Engineer: The binder covers a helical face of a putative membrane protein from Prosthecobacter, a surface of small and hydrophobic side chains bordered by charged ones.

The target sequence is MKSYKMITLLAAFASLGFLANSIQAEDAKSTVNSTDESFVKSASQMGIGEVQVASLGVRKGARADVKELAEKMVTAHTALNAEISALAKSKNVAISTVTDPSDTETLKDLENTDTGDNFDKAFLAELESAHKDAIALFEDAAKDSADADVKNLASKALPELRSHLDMIQAAQKK

The starting design, a 66-residue minibinder, is QSVEDFERIFAGFDTLDDLFAFITSPEFQEFLGELASGDEDGQRVYRDFIATIQETIDELARRERR

Predicted structure:
């Protein structure tokens, strides 16, 4: 088991490229309706972007509380993304592995902003915007999803997402 | 033994950027999801990975001094 997991981890980068996406497109259809499928895809894409943005905050944040917040975001959203990935697999939902062009532009803008007050403000504003969007998306799924597992994942994530938004807004007031 | 294998994986990262590229990779995300949805042994490994990510960030951030 240990050797297999180590080999799988090392080999995954070689074998999962465009062929994996093609294989998934030919496999069984998603077992959720189109609204729930859209939720899983959107949540996955938001989550990857969120960890990437938070990672910049860890490296480039100026204030100690901003860096600590960014570290919390990396860890929390890495865990949430793993849960979304497991859900997508269980429902045969293909999820994108490519950063959205709009997230790429956001990451470029933050990367080009020097460490300091301007970085911290722009970083916190991006985190705030992303969490408001995620909360809206997850609230809709928690309320309206026809799939019990989708509804449960969304309902369980919301308290932490709201707590994150509170932390972000508190950091903005300092 | 499994803990030593974790430490070797994460000890190989020299920069925060390399670590963050790894943890955002779809392959690692799928691997963590399999652990989190697995049996008790898998879930223990999952929690150890999350804790090790936190510790690795702290160590690398300290080395980079910003």
């Amino acid at each position: 088991m240990k050797s297999y997991k180590m080999i799988t981890l090392l080999a995954a980068f070689a074998s999962l490229g465009f062929l994996a996406n093609s294989i998934q497109a030919e496999d069984a259809k998603s077992t959720v309706n189109s609204t729930d499928e859209s939720f899983v895809k959107s949540a996955s894409q938001m989550g990857i972007g969120e960890v990437q943005v938070a990672s910049l905050g860890v490296r480039k944040g100026a204030r100690a509380d901003v860096k600590e917040l960014a570290e919390k975001m990396v860890t929390a959203h890495t865990a949430l993304n793993a849960e979304i990935s497991a859900l997508a697999k269980s429902k045969n939902v293909a999820i994108s592995t490519v950063t959205d062009p709009s997230d790429t532009e956001t990451l470029k803008d933050l990367e080009n902003t020097d460490t300091g007050d301007n970085f911290d403000k722009a970083f916190l504003a991006e985190l705030e915007s992303a969490h408001k969007d995620a909360i809206a998306l997850f609230e809709d799924a928690a309320k309206d999803s026809a799939d019990a597992d989708v509804k449960n994942l969304a309902s369980k994530a919301l308290p932490e997402l709201r707590s994150h938004l509170d932390m972000i807004q508190a950091a903005q007031k300092k | 033994q499994s803990v030593e294998d974790f430490e070797r994986i994460f000890a190989g990262f020299d920069t925060l950027d390399d670590l963050f590229a790894f943890i955002t990779s779809p392959e690692f995300q799928e691997f963590l999801g399999e652990l989190a949805s697995g049996d008790e042994d898998g879930q223990r490994v999952y929690r150890d990975f999350i804790a090790t990510i936190q510790e690795t960030i702290d160590e690398l951030a300290r080395r980079e001094r910003r």

How do they fit together?

Analyst: Every structure and binding effect here is computed, not measured. The binder's helix 2 lies against target V51, S55, V58, R59 and V74. Helix 3 reaches target A82 and K89, and helix 4 runs along target E71, V74, T75 and A79. The binder also touches the target's hydrophobic N-terminal stretch. This design is our first reference, the best so far, against which a candidate is compared.

Engineer: What happens with I50L in the binder's helix 4, together with R66L at its C-terminus?

Analyst: The pair is predicted to be tolerated, and the reference stays. Leucine rests on target A79 as isoleucine does, keeping a hydrophobic group of the same size there. Neither residue at position 66 has a steady target contact.

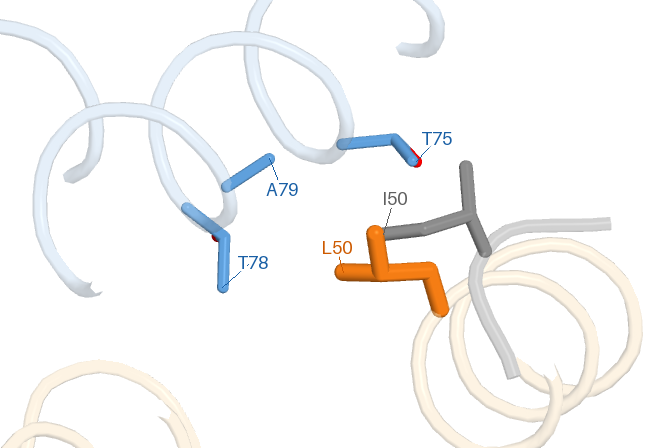
Replacement I50L near target T75, T78 and A79, with the old side chain gray, the new one orange and target residues blue. Here and below, any dashes link polar atoms that lie close in one sampled model; only those that persist from model to model count as bonds in the text.

Engineer: And E34R, in helix 3?

Analyst: Predicted binding is essentially unchanged, so E34 stays. Glutamate forms a salt bridge with target K89, whereas arginine puts a like charge beside that lysine. Arginine also lies against target F18, which may offset the lost attraction.

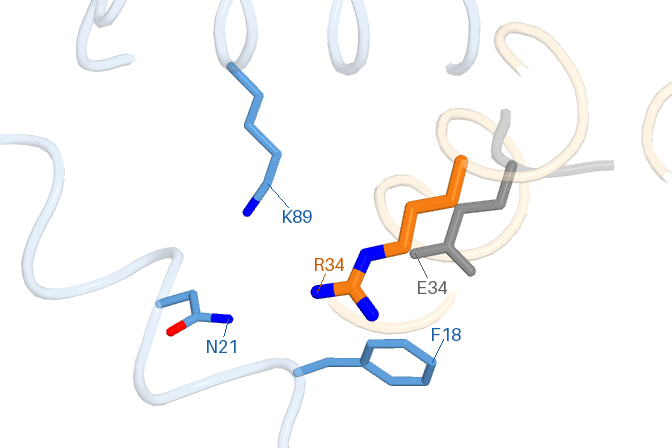
Replacement E34R with target F18, N21 and K89.

Engineer: What does F22M do in helix 2?

Analyst: It is predicted to be tolerated, and is not adopted. The phenylalanine contacts target L9 and F13, while methionine meets target L10 in a shifted pose. Binder T24 gains target Q52 and binder E27 gains target F18, but binder L32 loses target A82. These exchanges seem to balance.

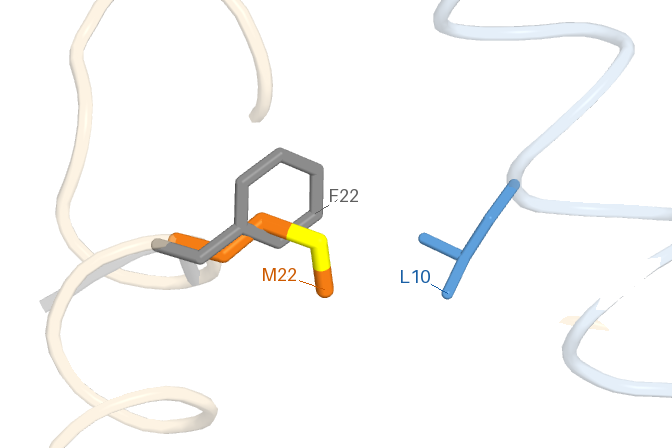
Replacement F22M with target L10, the old binder laid onto the new pose.

Engineer: How does F31W fare in helix 3?

Analyst: Predicted affinity stays about level, and the reference stands. F31 has no steady target contact in this design, and the larger tryptophan reaches target F13. An added aromatic contact need not bring a gain.

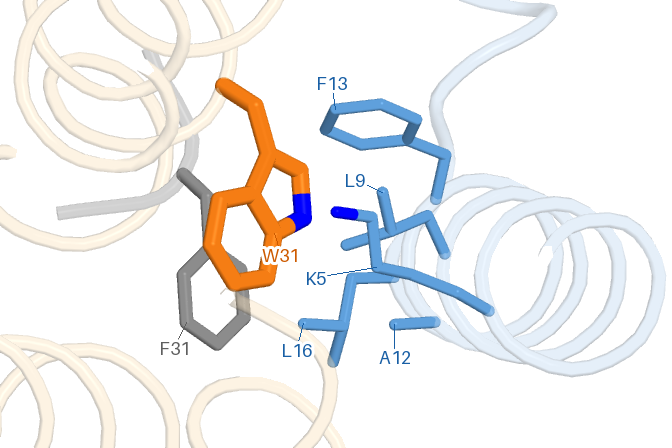
Replacement F31W with target L9, A12, F13 and L16.

Engineer: What about D58K, in helix 4?

Analyst: Predicted affinity increases, and this candidate becomes the reference. The aspartate sits close to target E71, so like charges face each other. Lysine only grazes E71, which suggests that the benefit comes from relieving repulsion more than from forming a firm salt bridge.

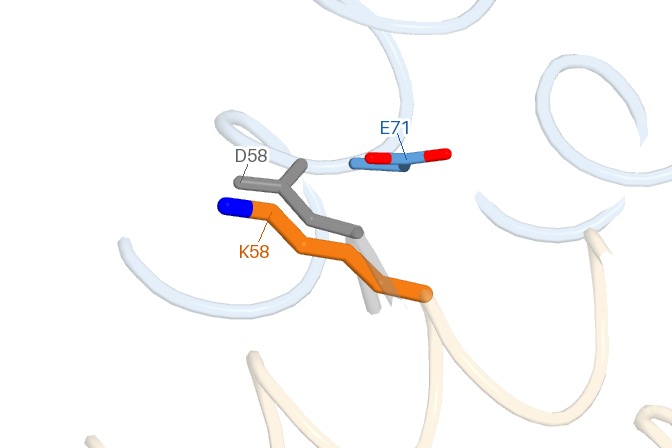
Replacement D58K with target E71.

Engineer: Suppose A21Y in helix 2 is combined with I50Y.

Analyst: That is predicted to be damaging, and both are dropped. In the reference, A21 makes no steady target contact and I50 rests on target A79. The candidate has no reliable pose, so its contacts cannot be read. A tyrosine may be too bulky against A79, but either replacement could be responsible.

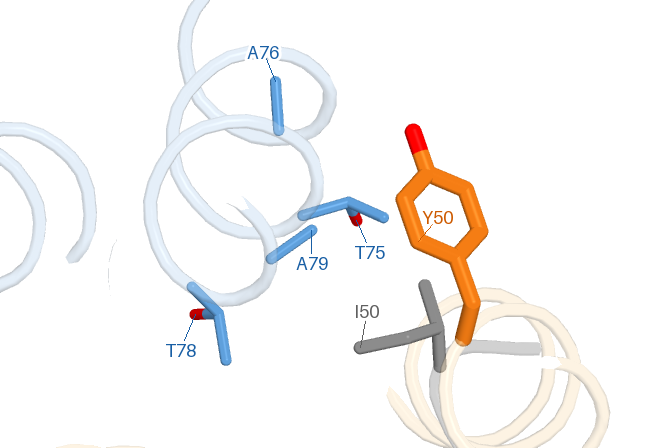
Replacement I50Y with target T75, A76, T78 and A79.

Engineer: How about F20M in helix 2 with I57V in helix 4?

Analyst: Together they leave predicted binding about unchanged, and neither is kept. Methionine retains target S55 and V74 but loses V58. Valine retains target E71 and trades V74 for V58. The same target valines remain covered by hydrophobic side chains, which may explain the tolerance.

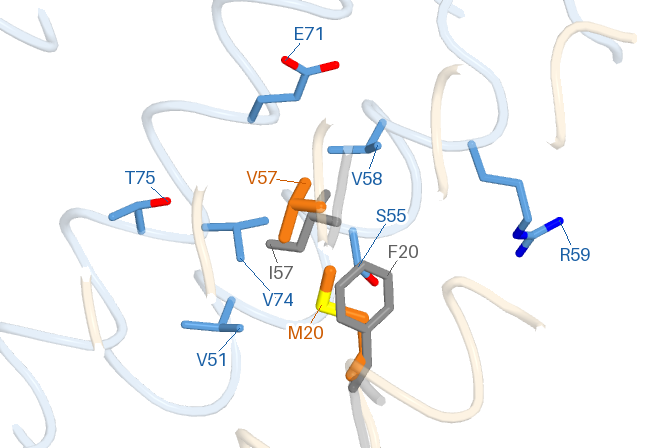
Replacements F20M and I57V with target S55, V58, E71 and V74.

Engineer: What comes of I23T, in helix 2?

Analyst: Predicted affinity decreases, so I23 stays. Isoleucine only brushes target V74 and T78, and the threonine candidate cannot be placed with confidence. Such light contact hardly explains the loss. A smaller, polar residue may weaken the binder's own hydrophobic packing beneath the interface.

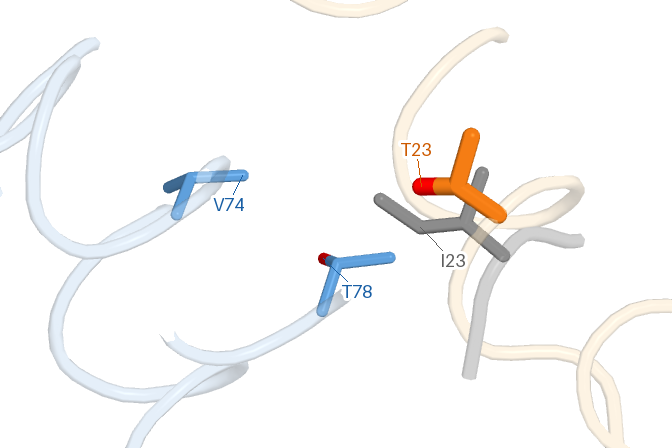
Replacement I23T with target V74 and T78.

Engineer: And Q54D, in helix 4?

Analyst: It is predicted to be tolerated, with no change of reference. Glutamine and aspartate both make only marginal contact with target T75, so shortening the side chain and adding a charge appear to matter little here.

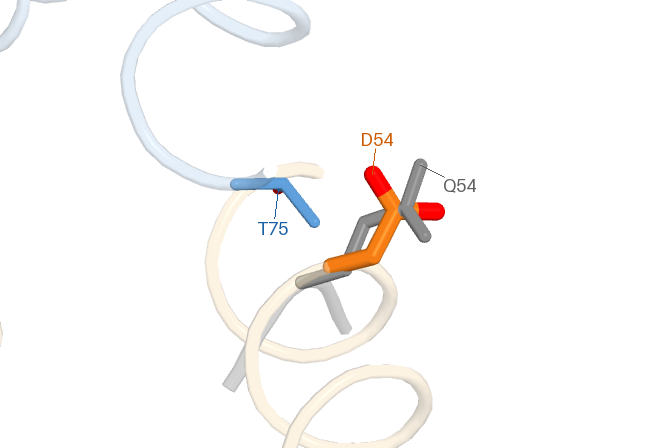
Replacement Q54D with target T75.

Engineer: What if Q1F at the N-terminus comes with L16R in helix 2?

Analyst: Predicted binding is reduced, and the candidate is set aside. Q1 has no steady target contact, while binder L16 lies against target V58 and R59. No dependable pose emerges for the candidate. Arginine would bring a positive charge beside R59 and remove leucine's cover from V58, a plausible cause, though Q1F is not excluded.

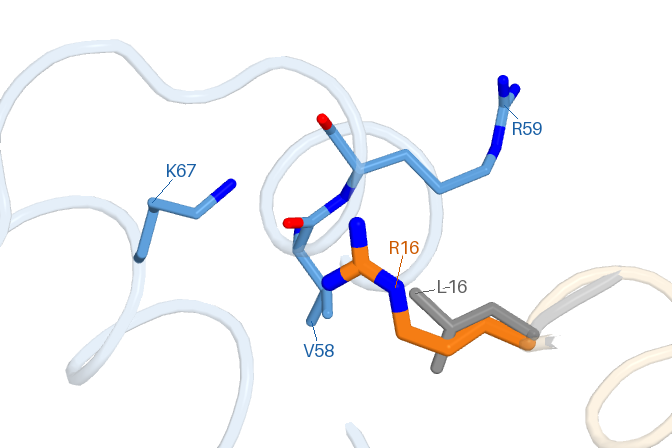
Replacement L16R with target V58, R59 and K67, the variant laid onto the earlier design's pose.

Engineer: What is the effect of S37P in helix 3 plus I50K?

Analyst: The combination is predicted to be damaging and is not kept. S37 skims target A86 and I50 covers target A79, but the candidate's placement is too uncertain to give new contacts. Proline can disrupt a helix, and lysine puts a charge at a hydrophobic contact, so either could contribute.

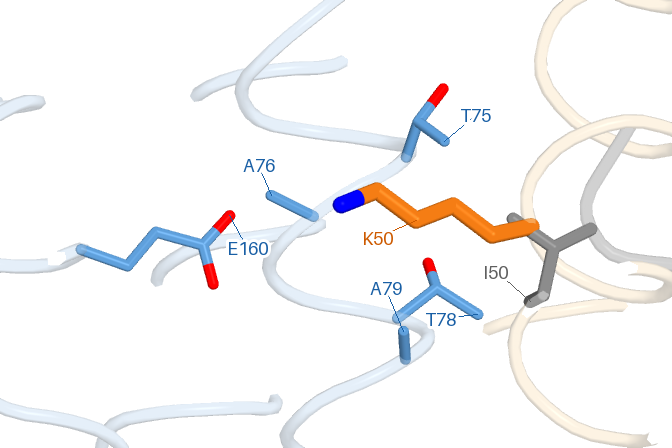
Replacement I50K with target T75, T78, A79 and E160.

Engineer: How does Y46F do, in helix 4?

Analyst: It is predicted to be advantageous, and joins D58K in the reference. Tyrosine rests on target A79 and hydrogen-bonds to its backbone. Phenylalanine gives up that bond but lies across both A79 and A82. Without the hydroxyl, the ring presumably settles better on the flat, nonpolar patch these alanines form.

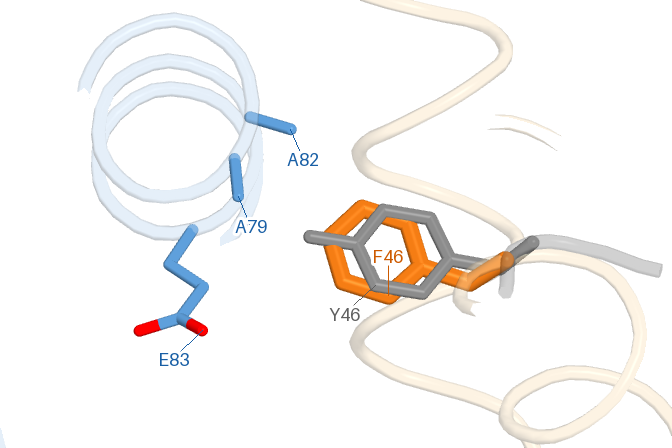
Replacement Y46F with target A79, A82 and E83.

Engineer: Take F31L and F46L together with I53V in helix 4.

Analyst: Predicted affinity decreases, and the reference holds. By now binder F31 contacts target F13 and F18, and leucine there exchanges F18 for target L19. L46 keeps target A82 but loses A79, while V53 grazes target T75 without isoleucine's light touch on T78. Elsewhere, binder D17 gains packing on target R59 and binder A36 on A82, but binder F22 loses target F13. Shrinking these hydrophobic side chains probably loosens the fit, though their effects cannot be separated.

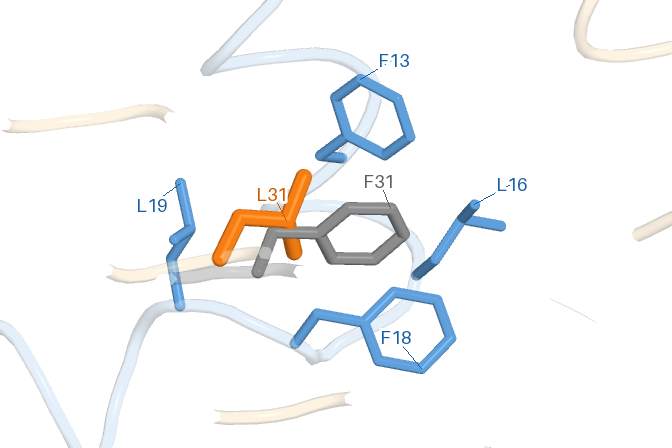
Replacement F31L with target F13, L16, F18 and L19.

Engineer: And F31I paired with its neighbour, L32F?

Analyst: Predicted binding is greatly reduced, so both are discarded. I31 keeps target F13 but loses target F18. F32 keeps leucine's contact with target A82 and adds T78, and binder I9 picks up target F13. Those contacts do not account for so large a drop. Isoleucine, branched close to the backbone, may fit poorly where the ring sits, or the replacements may interfere with each other.

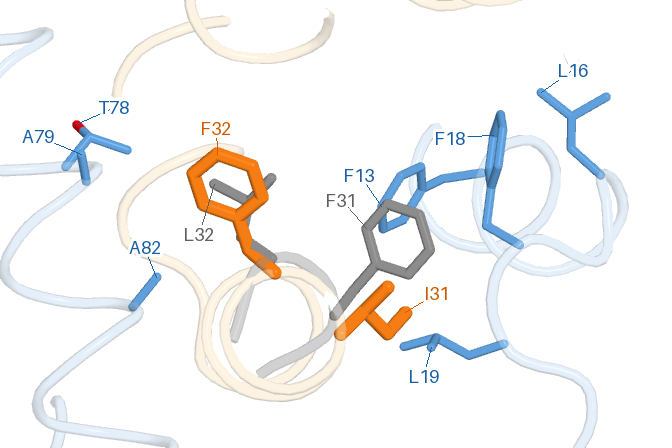
Replacements F31I and L32F with target F13, F18, T78 and A82.

Engineer: What about T24F in helix 2, with G33A and E34D in helix 3?

Analyst: Predicted binding is improved, and all three enter the reference. Threonine contacts only target V51, whereas phenylalanine spreads over V51, Q52 and S55. Glycine skims target A82 and A86, while alanine sits against target S85 and generally stabilizes helices better. D34 preserves the salt bridge to target K89, though it loses glutamate's contact with target F18. Meanwhile binder F20 loses target V74, and binder R65 comes against the like-charged target K67. Broader packing is a reasonable explanation, but no single replacement can take the credit.

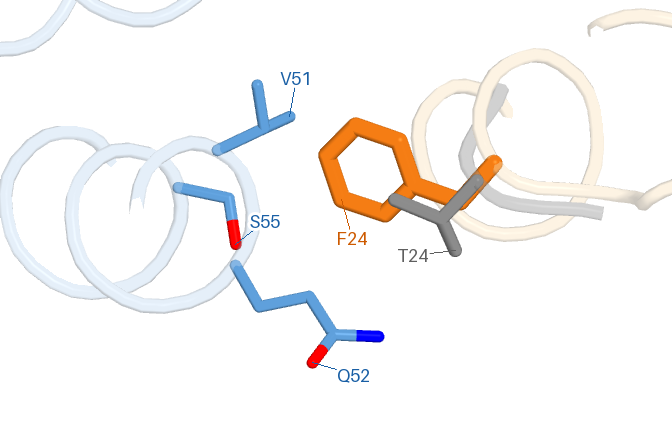
Replacement T24F with target V51, Q52 and S55.

Engineer: What does L32F do alone?

Analyst: It is predicted to be tolerated, and L32 stays. Phenylalanine turns light touches on target T78 and A82 into fuller packing. Binder F20 regains target V74, binder A36 meets target E83, and binder R65 is no longer charge to charge with target K67, but binder E30 loses its salt bridge to target K89. This outcome casts suspicion on F31I, or the pairing, for the earlier drop, although the reference has since changed.

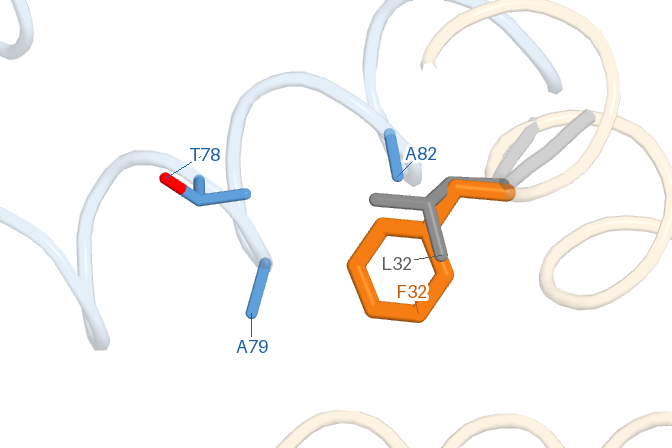
Replacement L32F with target T78, A79 and A82.

Engineer: Consider E27Q in helix 3 with F31M and I50Y.

Analyst: Predicted affinity decreases sharply, and nothing is carried forward. In the reference, E27 grazes target L19, F31 lies on target F13 and F18, and I50 covers target A79. The candidate has no trustworthy pose to compare. It repeats features of earlier losses, a nonaromatic residue at 31 and tyrosine at 50, without isolating either.

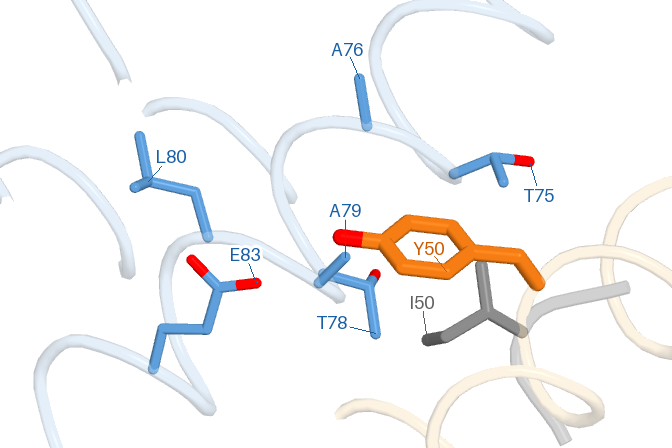
Replacement I50Y with target T75, T78, A79 and E83, the variant laid onto the earlier design's pose.

Engineer: How does S37G fare with T52I, in helix 4?

Analyst: The pair is predicted to be advantageous and becomes part of the reference. Their own contacts do not explain it: glycine skims target A86 as serine does, and neither residue at 52 has a steady target contact. Elsewhere, binder A36 and F46 gain target E83, binder R65 sheds its like-charge pairing with target K67, and binder F24 loses target Q52. A small adjustment in how the helices sit may be responsible.

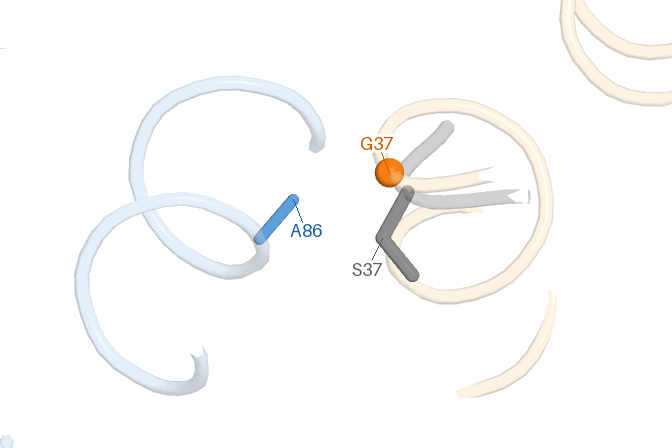
Replacement S37G with target A86.

Engineer: And F13L, in the binder's loop before helix 2, with Q54D?

Analyst: Predicted affinity increases, making this the reference. Binder position 13 has no steady target contact before or after, and D54 rests on target T75 as glutamine does. The pose shifts, however, restoring binder F20 to target V74 and binder F24 to target Q52. Since Q54D alone is neutral in an earlier design, F13L may be acting indirectly, but this candidate does not isolate it.

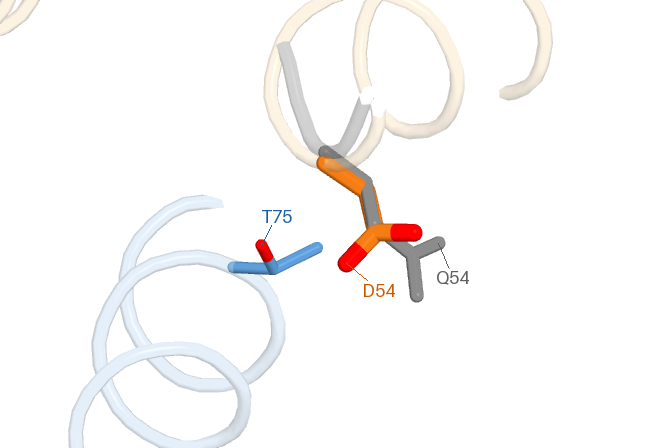
Replacement Q54D with target T75, the old binder laid onto the new pose.

Engineer: Which design is best overall?

Analyst: That last reference, carrying F13L, T24F, G33A, E34D, S37G, Y46F, T52I, Q54D and D58K. Its predicted binding is greatly improved over the start, and its interface is modelled with confidence.

Its sequence is QSVEDFERIFAGLDTLDDLFAFIFSPEFQEFLADLAGGDEDGQRVFRDFIAIIDETIKELARRERR

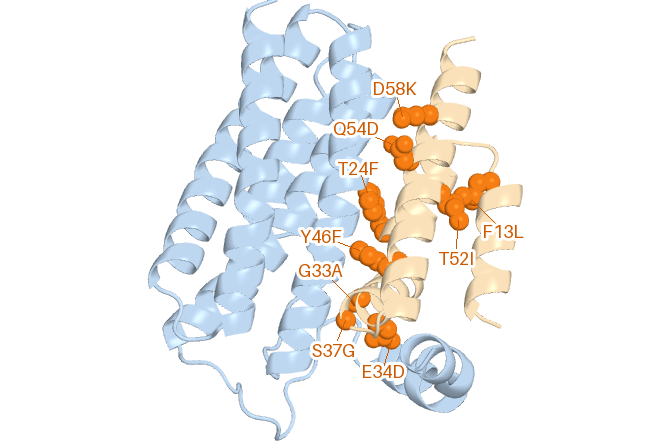
The whole final complex, with the target pale blue, the binder pale orange and side chains that differ from the start as orange spheres.

Engineer: So what does this target want from a binder?

Analyst: The predictions favor hydrophobic cover along its helical face. Binder L16, F20, F24 and I57 cover the region around target V51, S55, V58 and V74, with some latitude at 20 and 57. Binder F46 and I50 cover target A79, where phenylalanine is preferred to tyrosine at 46 and leucine is tolerated at 50. Small alanines at binder 33 and 36 fit against target S85 and against A82 and E83.

Around the edges, the best design matches charges: binder D17 with target R59, binder E30 and D34 with target K89, and binder R65 with target E71. Charge at 34 appears negotiable, whereas lysine at 58 is favored over aspartate near E71.

The predictions argue against threonine at binder 23. With less certainty, since these come only in combinations, they also discourage arginine at 16, proline at 37, tyrosine or lysine at 50, and giving up the aromatic ring at 31 or 46.